Scientist: The target is the peptidase inhibitor family I36 protein from unclassified Streptomyces, and the sequence may be one domain of it. Target sequence: MITDKGSPILKFRARVATAVSAAMALVGAGTAAPTASAAEGCPPGQLCLYRVGNYIDMRFQTGTAKGRRNLHKYYLSTTTGQIASYRNNMSVSVKLWQKSVTWQETGAIRPDGHSSDSASNPAFRRADFVCTGGALPPANWPNL
The starting binder is a minibinder of 63 residues. Starting sequence: QSALEKLLDELEVKYADRLDKLIGGDEDGNKKYSKKEQAKIDKYEKAFDDFLIAKKAILAALQ

Predicted complex (target, then binder):
Amino acid sequence: MITDKGSPILKFRARVATAVSAAMALVGAGTAAPTASAAEGCPPGQLCLYRVGNYIDMRFQTGTAKGRRNLHKYYLSTTTGQIASYRNNMSVSVKLWQKSVTWQETGAIRPDGHSSDSASNPAFRRADFVCTGGALPPANWPNL
Amino acid sequence: QSALEKLLDELEVKYADRLDKLIGGDEDGNKKYSKKEQAKIDKYEKAFDDFLIAKKAILAALQ
């Protein structure tokens, strides 16, 4: 199993503004810029989910092309938070699932999809699981 | 967010993590569990559900 640990988020909240500055160095200086592969701290081939808009407070990161991930344990679910911004630097689609009476696929993120502001979309506020590469949410999960 | 709300959120996260670990890497939802494994999953799923019901009631009472 590929490790999907969330990063130590609290140290990074104030640093998102400086990450914007690093991206600006790629554009404005004409120097050998840092690799753009990690824009807003999201490496190539990774899905990155943020609790706050503008790629702030990354709570989850994975390189697993086919997998399912419980958003509750990363403070990204309807009862613990939300997905307020995202970057999908993977080559696979990501599906958002909500458990009501049954599992409902409520949204998706296409390959290379990103948004600095997903909080207005209920699919990103109310998801319980994200599933990459066609993985399915688990049969045994409580209704919320 | 009050300290109680934060504590309840932290407990929810622990319940969700535990259930996720018990379910394991069932990427397609087709994994079969032994009788012992299934009983543990079912028991913990109920415990998590009971917690969510209690959390909702506690927060409603504090409005």
Every structure and every shift in binding discussed here is a computer prediction, and no experiment has checked any of them. Take Q38Y first, in the binder's helix 2. What does it do?

Colleague: Q38Y is predicted to be strongly harmful, so the working design is still the starting one. Q38 makes only a slight contact with the target's N140. With Y38 the model no longer settles on a trustworthy way for the two proteins to dock. Tyrosine is much bulkier than glutamine, so crowding beside N140 is a possible reason.

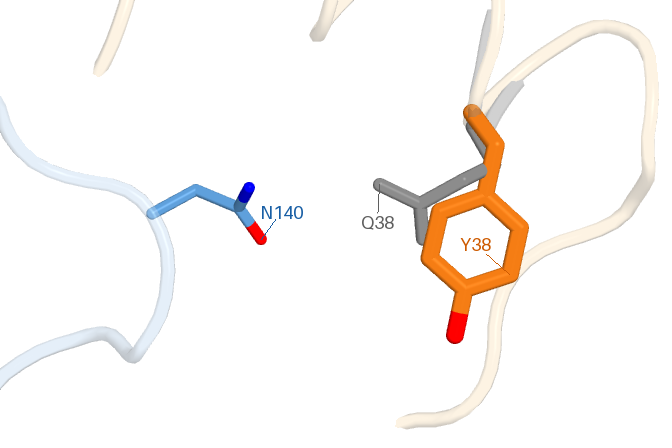
Close-up of Q38Y laid onto the earlier design's pose, with the old side chain in gray, the new one in orange and the target's N140 in blue. The close-ups each come from a single predicted structure, whose polar contacts are dashed; the text counts only contacts that most of the models share.

Scientist: Further along helix 2, what about I53K?

Colleague: That substitution is predicted to be helpful, and K53 is carried forward into the working design. The contacts don't explain it, because neither I53 nor K53 touches the target steadily. If the position faces water, a charged lysine would suit it better than an oily isoleucine, but that is only an inference.

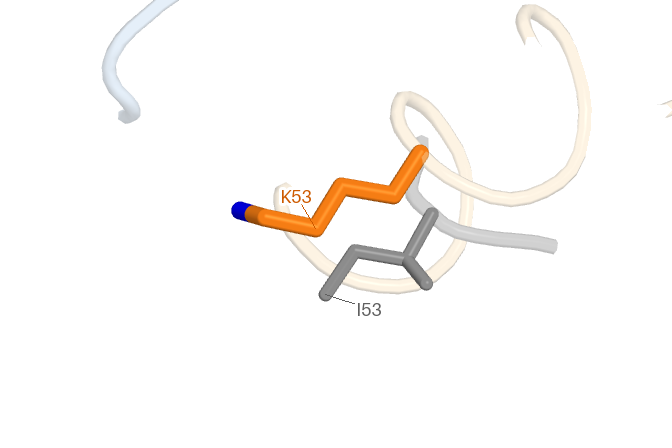
Close-up of I53K, with no target residue near enough to be drawn.

Scientist: The next design changes both helices at once, with I23T in helix 1 and E45Q in helix 2. How does the pair fare?

Colleague: Together they are predicted to be harmful, and the working design stays unchanged. I23 rests against the target's P138, N140 and W141, and T23 keeps no steady contact. E45 hydrogen-bonds to N140 and to the backbone of W141, while Q45 only grazes N140, W141 and P142. Nearby, the binder's A16 loses its packing on W141 and I41 its packing on N140. Threonine is smaller and more polar than isoleucine, which probably suits this oily patch less well, but the pair can't tell us how much each substitution costs.

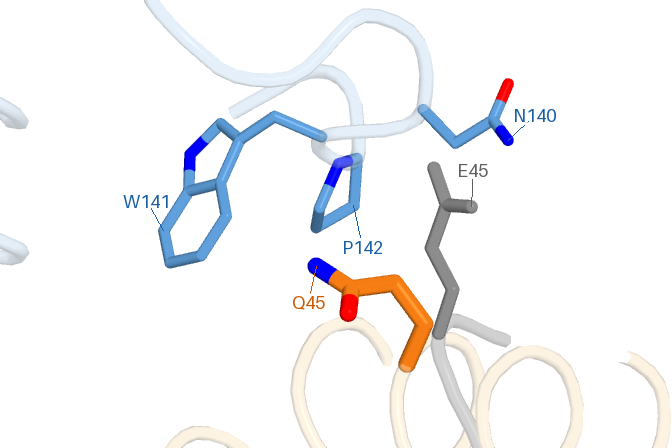
Close-up of E45Q beside the target's N140, W141 and P142.

Scientist: Now E12R, which swaps a negative charge for a positive one in helix 1.

Colleague: It is predicted to be harmful, and the substitution is dropped. E12 hydrogen-bonds to the target's H72 and T79 and packs on T79 and T80. In the new model the binder docks differently, and R12 instead forms a salt bridge with the target's E40, packs on M58 and hydrogen-bonds to Q61 and to the backbone of G41. Arginine's positive charge plausibly favors the acidic E40 over the old site, and the new arrangement is the weaker one by prediction.

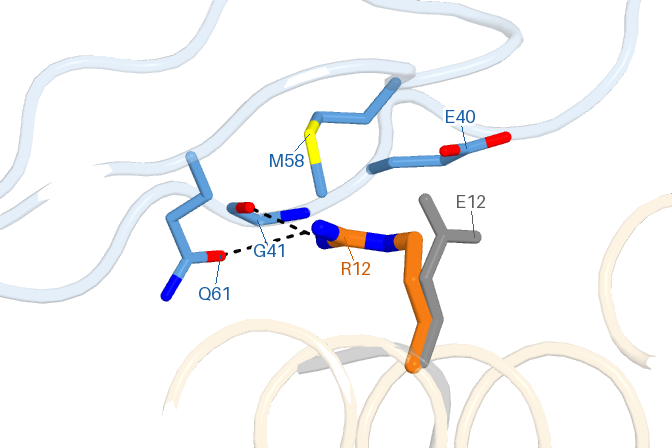
Close-up of E12R, with the old binder laid onto the new pose, beside the target's E40, G41, M58 and Q61.

Scientist: K55R keeps the charge and changes only the shape, near the end of helix 2. Does it matter?

Colleague: It is predicted to be harmful, mild as the swap looks, so K55 stays. Both the lysine and the arginine hydrogen-bond to the backbone of the target's T79. The listed contact is the same before and after, so the contacts leave this result unexplained.

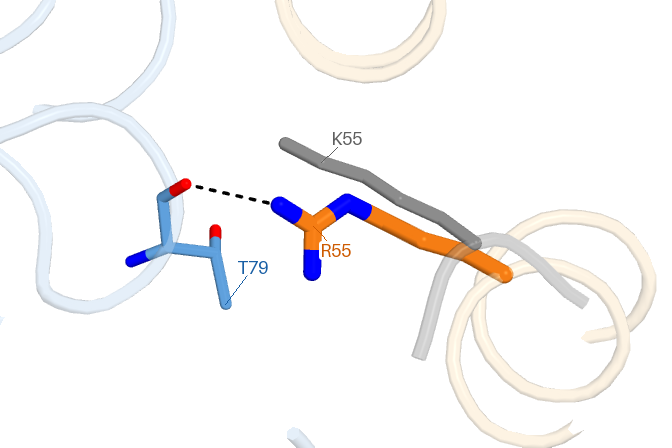
Close-up of K55R beside the target's T79.

Scientist: What happens when V13R and I23T, both in helix 1, go in together?

Colleague: The pair is predicted to be strongly harmful, and the working design stands. V13 packs on the target's K73 and Y75, while I23 covers P138, N140 and W141. With both replaced, the model finds no dependable docking. Placing a positive arginine next to the positive K73 is a likely problem, but this design doesn't separate the two substitutions.

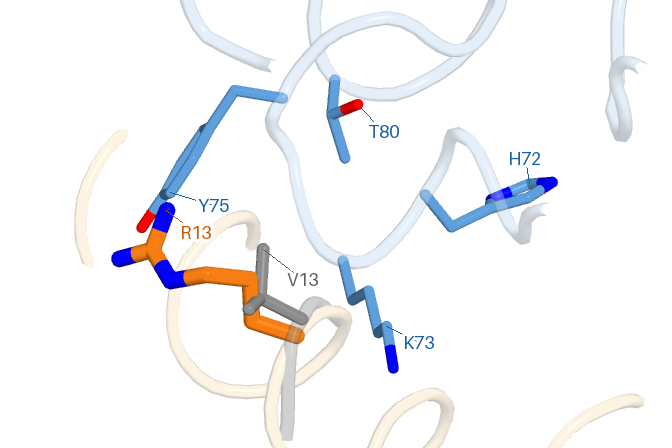
Close-up of V13R, laid onto the earlier design's pose, beside the target's H72, K73, Y75 and T80.

Scientist: And V13R with D20Y, again both in helix 1?

Colleague: This combination is also predicted to be strongly harmful, and neither substitution is kept. V13 packs on K73 and Y75 of the target, and D20 forms a salt bridge with that same K73. Once again the modelled complex has no reliable arrangement. The pair adds a positive charge near K73 and removes a negative one, which could well leave the lysine poorly matched. The blame can't be divided between them.

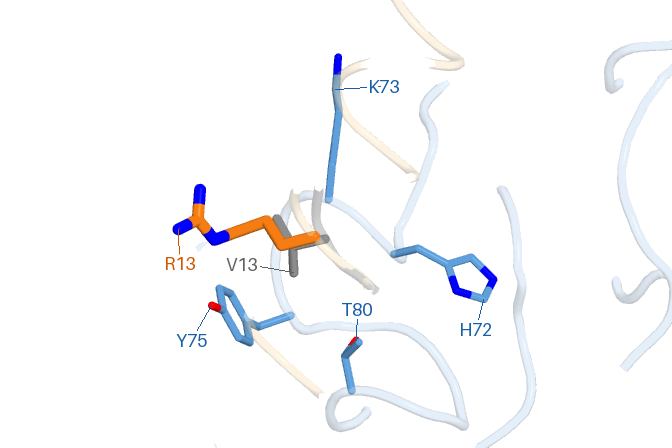
Close-up of V13R from the design that also carries D20Y, laid onto the earlier design's pose, beside the target's H72, K73, Y75 and T80.

Scientist: D9G sits near the start of helix 1. What is the verdict there?

Colleague: D9G is predicted to be strongly harmful, and D9 remains. Its direct contacts are light: D9 brushes the target's Y75, T79 and T80, and G9 touches only Y75. Elsewhere, the binder's D20 gains a hydrogen bond to N70 as A16 loses its backbone bond to the same residue. Those changes look too small for so large a penalty. Glycine is known to loosen helices, so the damage may lie in the binder's own fold.

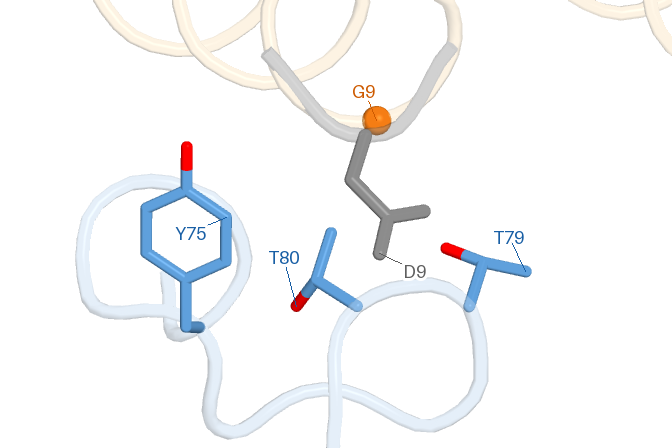
Close-up of D9G beside the target's Y75, T79 and T80.

Scientist: Next come L11R and L19M, two more substitutions in helix 1. What do they do as a pair?

Colleague: Together they are predicted to be helpful, and both join K53 in the working design. Position 11 has no steady contact with the target as leucine or as arginine. At position 19, leucine packs on W141, while methionine packs on both N140 and W141. Methionine's long, flexible, oily side chain may suit that surface. Still, the two arrived together, so neither can claim the gain.

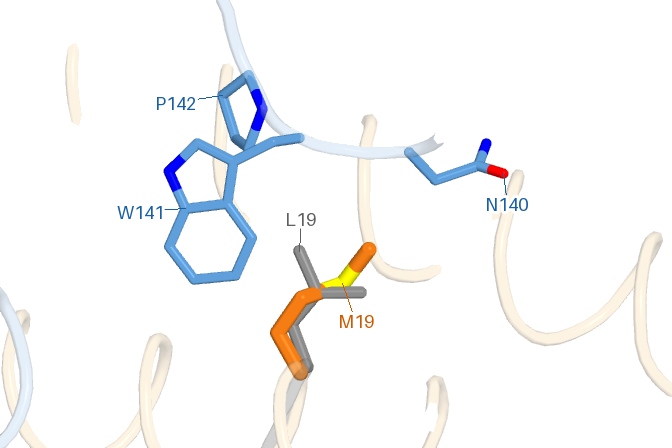
Close-up of L19M beside the target's N140, W141 and P142.

Scientist: With R11, M19 and K53 in place, what does D17Q do in helix 1?

Colleague: It is predicted to be strongly harmful, and D17 is retained. D17 forms a salt bridge with the target's K73. Glutamine is polar but carries no charge, so it can't replace that salt bridge, and the model loses confidence in how the proteins dock. The lost charge is the likeliest reason.

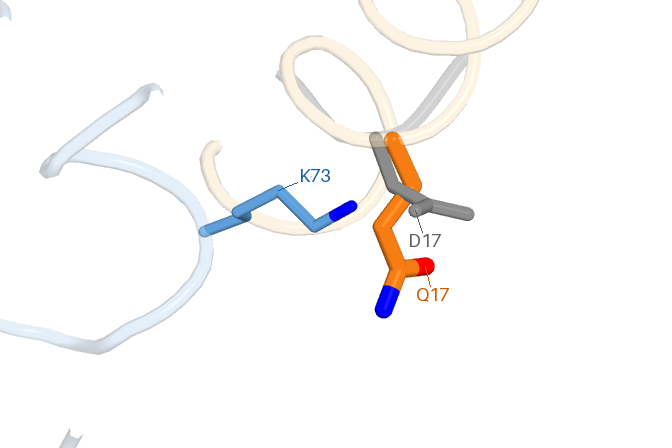
Close-up of D17Q, laid onto the earlier design's pose, beside the target's K73.

Scientist: E45 comes up again in helix 2, this time alone, as E45L.

Colleague: E45L is predicted to be strongly harmful, and the working design keeps its glutamate. E45 hydrogen-bonds to the target's N140 and to the backbone of W141, and it also packs on N140, W141 and P142. Leucine could offer oily contact, but its side chain can't hydrogen-bond. That loss probably matters, since no confident docking remains.

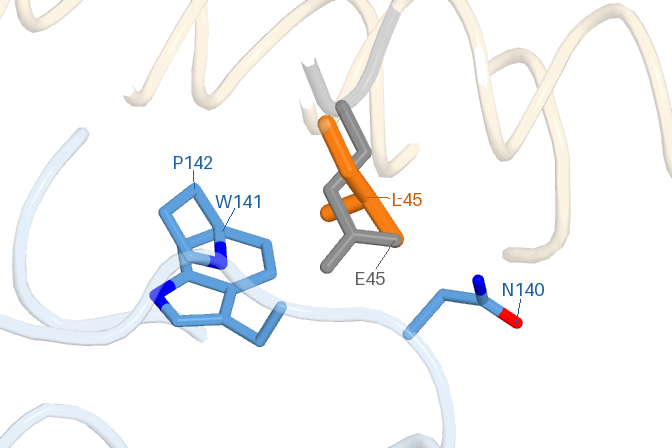
Close-up of E45L, laid onto the earlier design's pose, beside the target's N140, W141 and P142.

Scientist: What about M19L, which restores the original leucine, combined with D26R in the loop between the helices?

Colleague: The pair is predicted to be strongly harmful, so M19 and D26 both stay. The binder moves to a different part of the target. L19 now packs on P122, where M19 had N140 and W141. D26's backbone had bonded to R68, whereas R26 settles around E105, T106, G107 and A108. A positive arginine would be expected to avoid R68 and favor the acidic E105, though the design doesn't isolate either substitution.

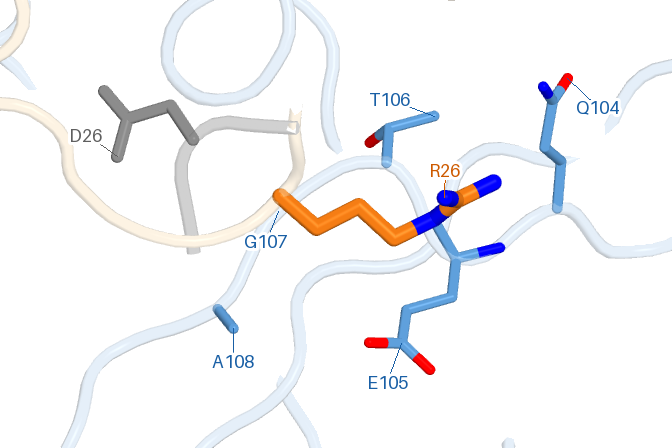
Close-up of D26R, with the old binder laid onto the new pose, beside the target's Q104, E105, T106, G107 and A108.

Scientist: E12R was tried before the working design gained R11 and M19. How does it do now?

Colleague: It is predicted to be strongly harmful here, a heavier penalty than before, and E12 stays. The glutamate hydrogen-bonds to the target's H72 and T79 and packs on T80. Earlier, R12 led to a different docking; this time the model finds none it can trust. Both results fit the idea that this spot suits a negative side chain better than a positive one. Why the penalty grows isn't clear from the contacts.

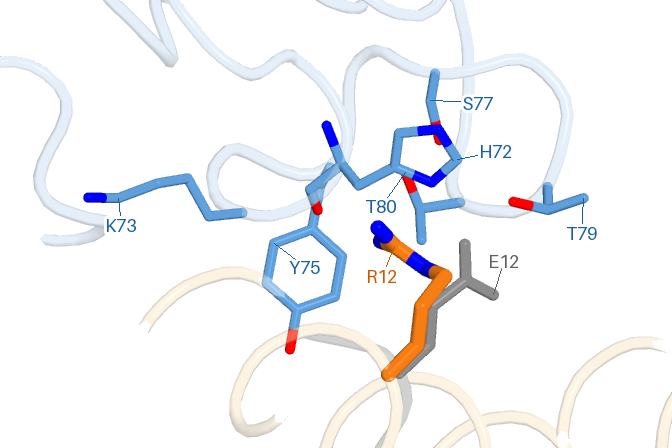
Close-up of E12R, laid onto the earlier design's pose, beside the target's H72, K73, Y75, S77, T79 and T80.

Scientist: V13R has only appeared with partners so far. What does it do alone?

Colleague: Alone, it is predicted to be harmful, though less so than in either pair, and V13 is kept. R13 still packs on the target's K73 and Y75, as the valine does. Around it, the binder's D9 and E10 gain contacts with Y75 and D17 gains packing on K73, while A16 loses its packing on K73. A count of contacts would therefore miss the problem. Two positive charges side by side, R13 and K73, offer a plausible reason.

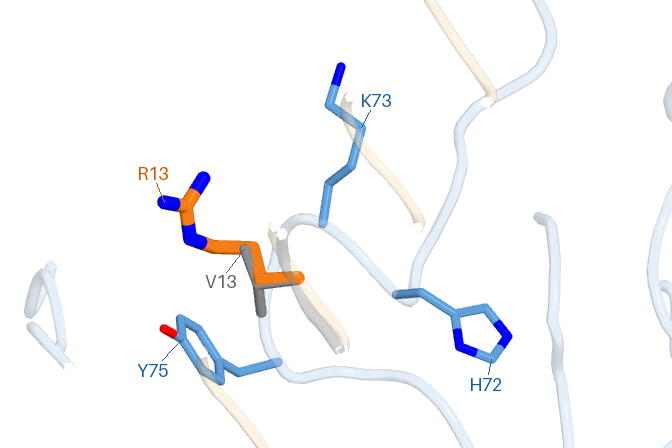
Close-up of V13R, with the old binder laid onto the new pose, beside the target's H72, K73 and Y75.

Scientist: Back in the loop, D26N removes a charge but barely alters the size. Is that tolerated?

Colleague: It is predicted to be harmless, with binding about the same, and the working design keeps D26. The contact that matters in this model is a hydrogen bond from the residue's backbone to the target's R68, and N26 keeps it. That may be why the side chain can change so freely. The neighboring G24 loses its own backbone bond to R68, at no evident cost.

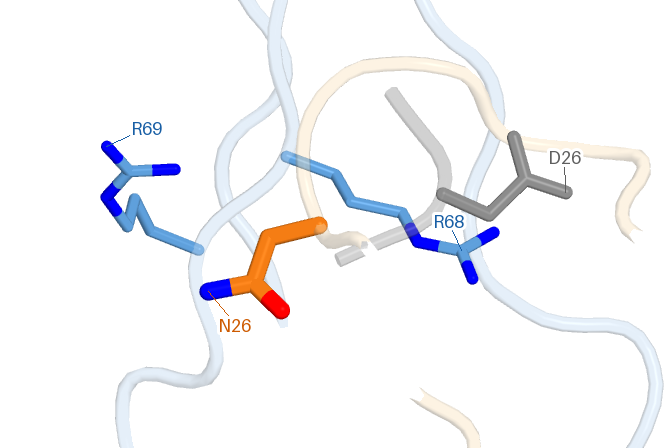
Close-up of D26N, with the old binder laid onto the new pose, beside the target's R68 and R69.

Scientist: Now E45A with D50E, both in helix 2.

Colleague: The two are predicted to be harmful, and neither is adopted. A45 loses E45's hydrogen bonds to N140 and the backbone of W141, leaving a faint touch on N140 and P142. Position 50 has no steady target contact in either form. Meanwhile the binder's L52 stops packing on P142, and G24 loses its bond to R68. Alanine is too small and too oily to do glutamate's job, which is the likelier cause, though D50E was never tested separately.

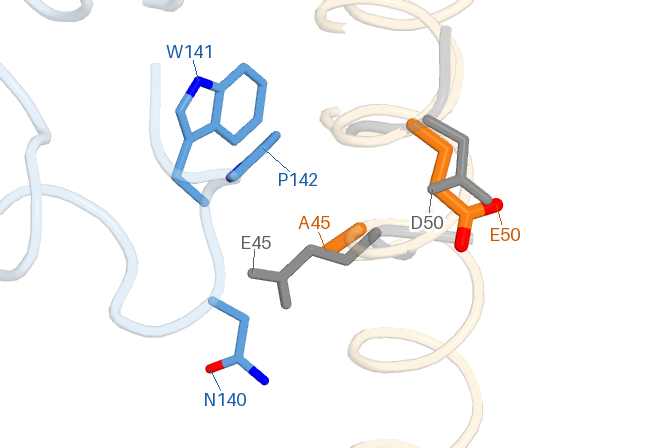
Close-up of E45A and D50E beside the target's N140, W141 and P142.

Scientist: How does the loop take E27R, a reversal of charge?

Colleague: E27R is predicted to be strongly harmful, and the glutamate stays. E27 packs on the target's K66 and G67, and its backbone bonds with the backbone of L136. With arginine there, no convincing docked arrangement emerges. The target is positively charged here, with K66 and R68 close by, so another positive side chain is probably repelled.

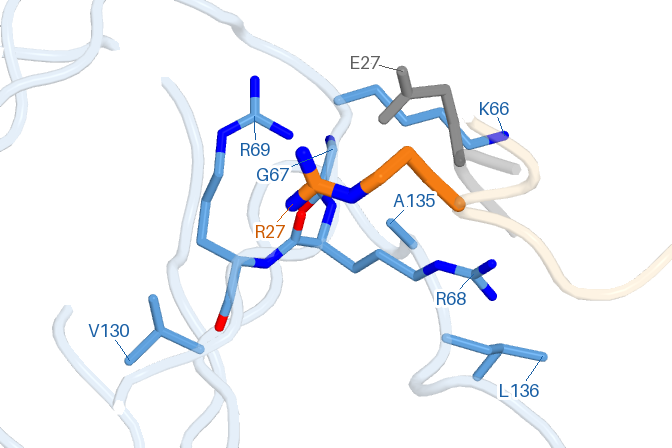
Close-up of E27R, laid onto the earlier design's pose, beside the target's K66, G67, R68, R69, V130, A135 and L136.

Scientist: And E12S in helix 1 with D26Q in the loop?

Colleague: As a pair they are predicted to be strongly harmful, and the working design is unchanged. E12 supplies the hydrogen bonds to the target's H72 and T79, and D26 the backbone bond to R68. The model can't place the altered binder with confidence. Serine is shorter than glutamate and uncharged, so it may fail to replace those bonds. D26N alone did no harm, which makes E12S the stronger suspect, but glutamine isn't asparagine and the pair was never split.

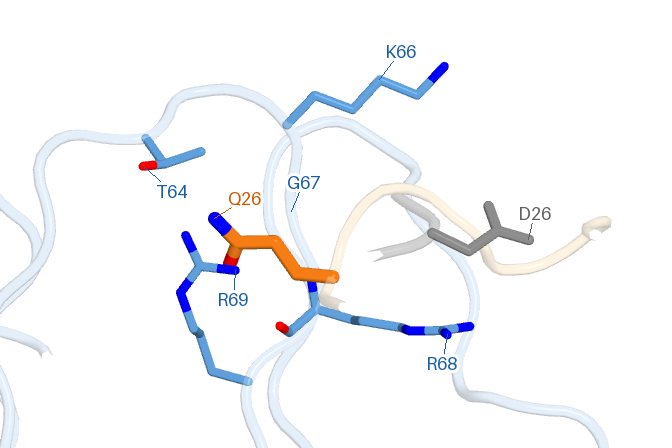
Close-up of D26Q, laid onto the earlier design's pose, beside the target's T64, K66, G67, R68 and R69.

Scientist: I23L swaps one oily side chain for another of the same size, at the end of helix 1. Does the shape make a difference?

Colleague: It is predicted to be helpful, and L23 enters the working design. In the model just before it, I23 packs on the target's P138; L23 packs on both P138 and W141. Nearby, D26 gains a salt bridge with R68 and E27 a hydrogen bond to R68's backbone, while G24 loses its backbone bond there. Leucine's different branching may let it cover the oily surface better.

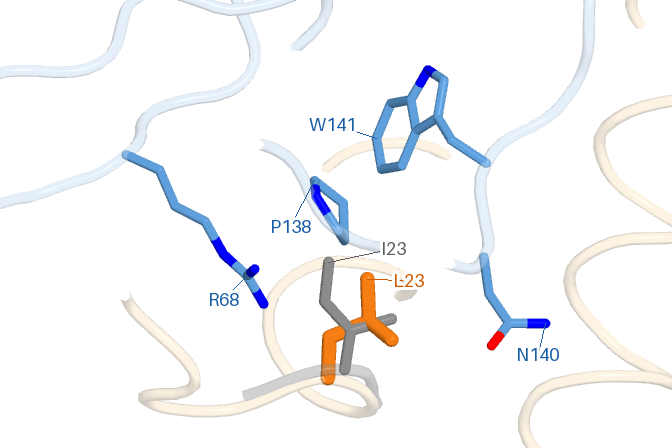
Close-up of I23L beside the target's R68, P138, N140 and W141.

Scientist: Which design is best overall, and how does it differ from the start?

Colleague: It is the working design as it now stands, with L11R + L19M + I23L + I53K. It is predicted to bind far better than the starting design, and its modelled interface is a confident one.
Final sequence: QSALEKLLDEREVKYADRMDKLLGGDEDGNKKYSKKEQAKIDKYEKAFDDFLKAKKAILAALQ

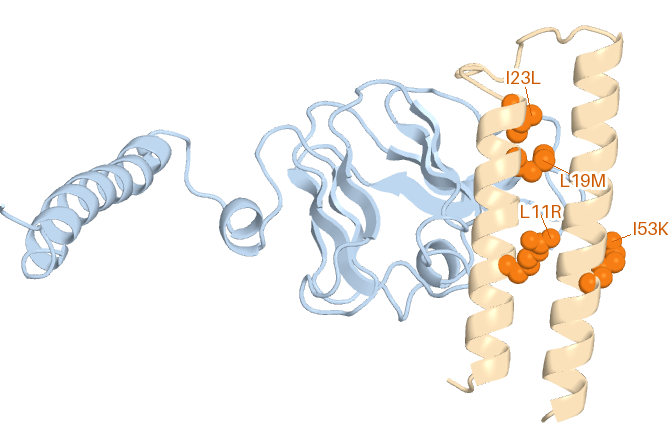
The whole final complex, with the target in pale blue, the binder in pale orange and the side chains that differ from the start shown as orange spheres.

Scientist: So what does this target want from a binder?

Colleague: The predictions favor matching two kinds of surface. One is positively charged. The target's K73 is met by D17 and D20, and D17 should keep its negative charge, since glutamine there is strongly harmful. D20 looks similar, but it was only changed alongside V13R. In the loop, E27 and D28 sit by K66, G67 and R68. Arginine at 27 is strongly harmful; D28 was never tested. D26 is more forgiving, because asparagine works about as well there, while arginine and glutamine were tried only in harmful pairs.

The other surface is oily, formed by P138, W141 and P142, with N140 among them. The predictions favor leucine at 23 and accept methionine at 19, although M19 shares its credit with R11. Threonine at 23 appeared only in harmful pairs. I41, F48 and L52 extend this oily contact along helix 2, but none of them was varied.

Scientist: Where do polar side chains belong?

Colleague: At 45 and 12. E45 joins N140 and the backbone of W141, and leucine there is strongly harmful; glutamine and alanine also did badly, though each had a partner. E12 serves H72 and T79, and arginine fails there in both settings. Between these sites, V13 should stay small and oily beside K73 and Y75, since arginine is harmful even alone.

Scientist: And what should a designer avoid?

Colleague: Chiefly, new positive charge at 12, 13 or 27. The predictions also disfavor tyrosine at 38, glycine at 9 and even arginine for lysine at 55, the last for no visible reason. Away from the contacts there is more freedom: K53 helps by itself, and R11 is at least compatible with a gain. Contacts alone are an imperfect guide, as V13R and K55R both show.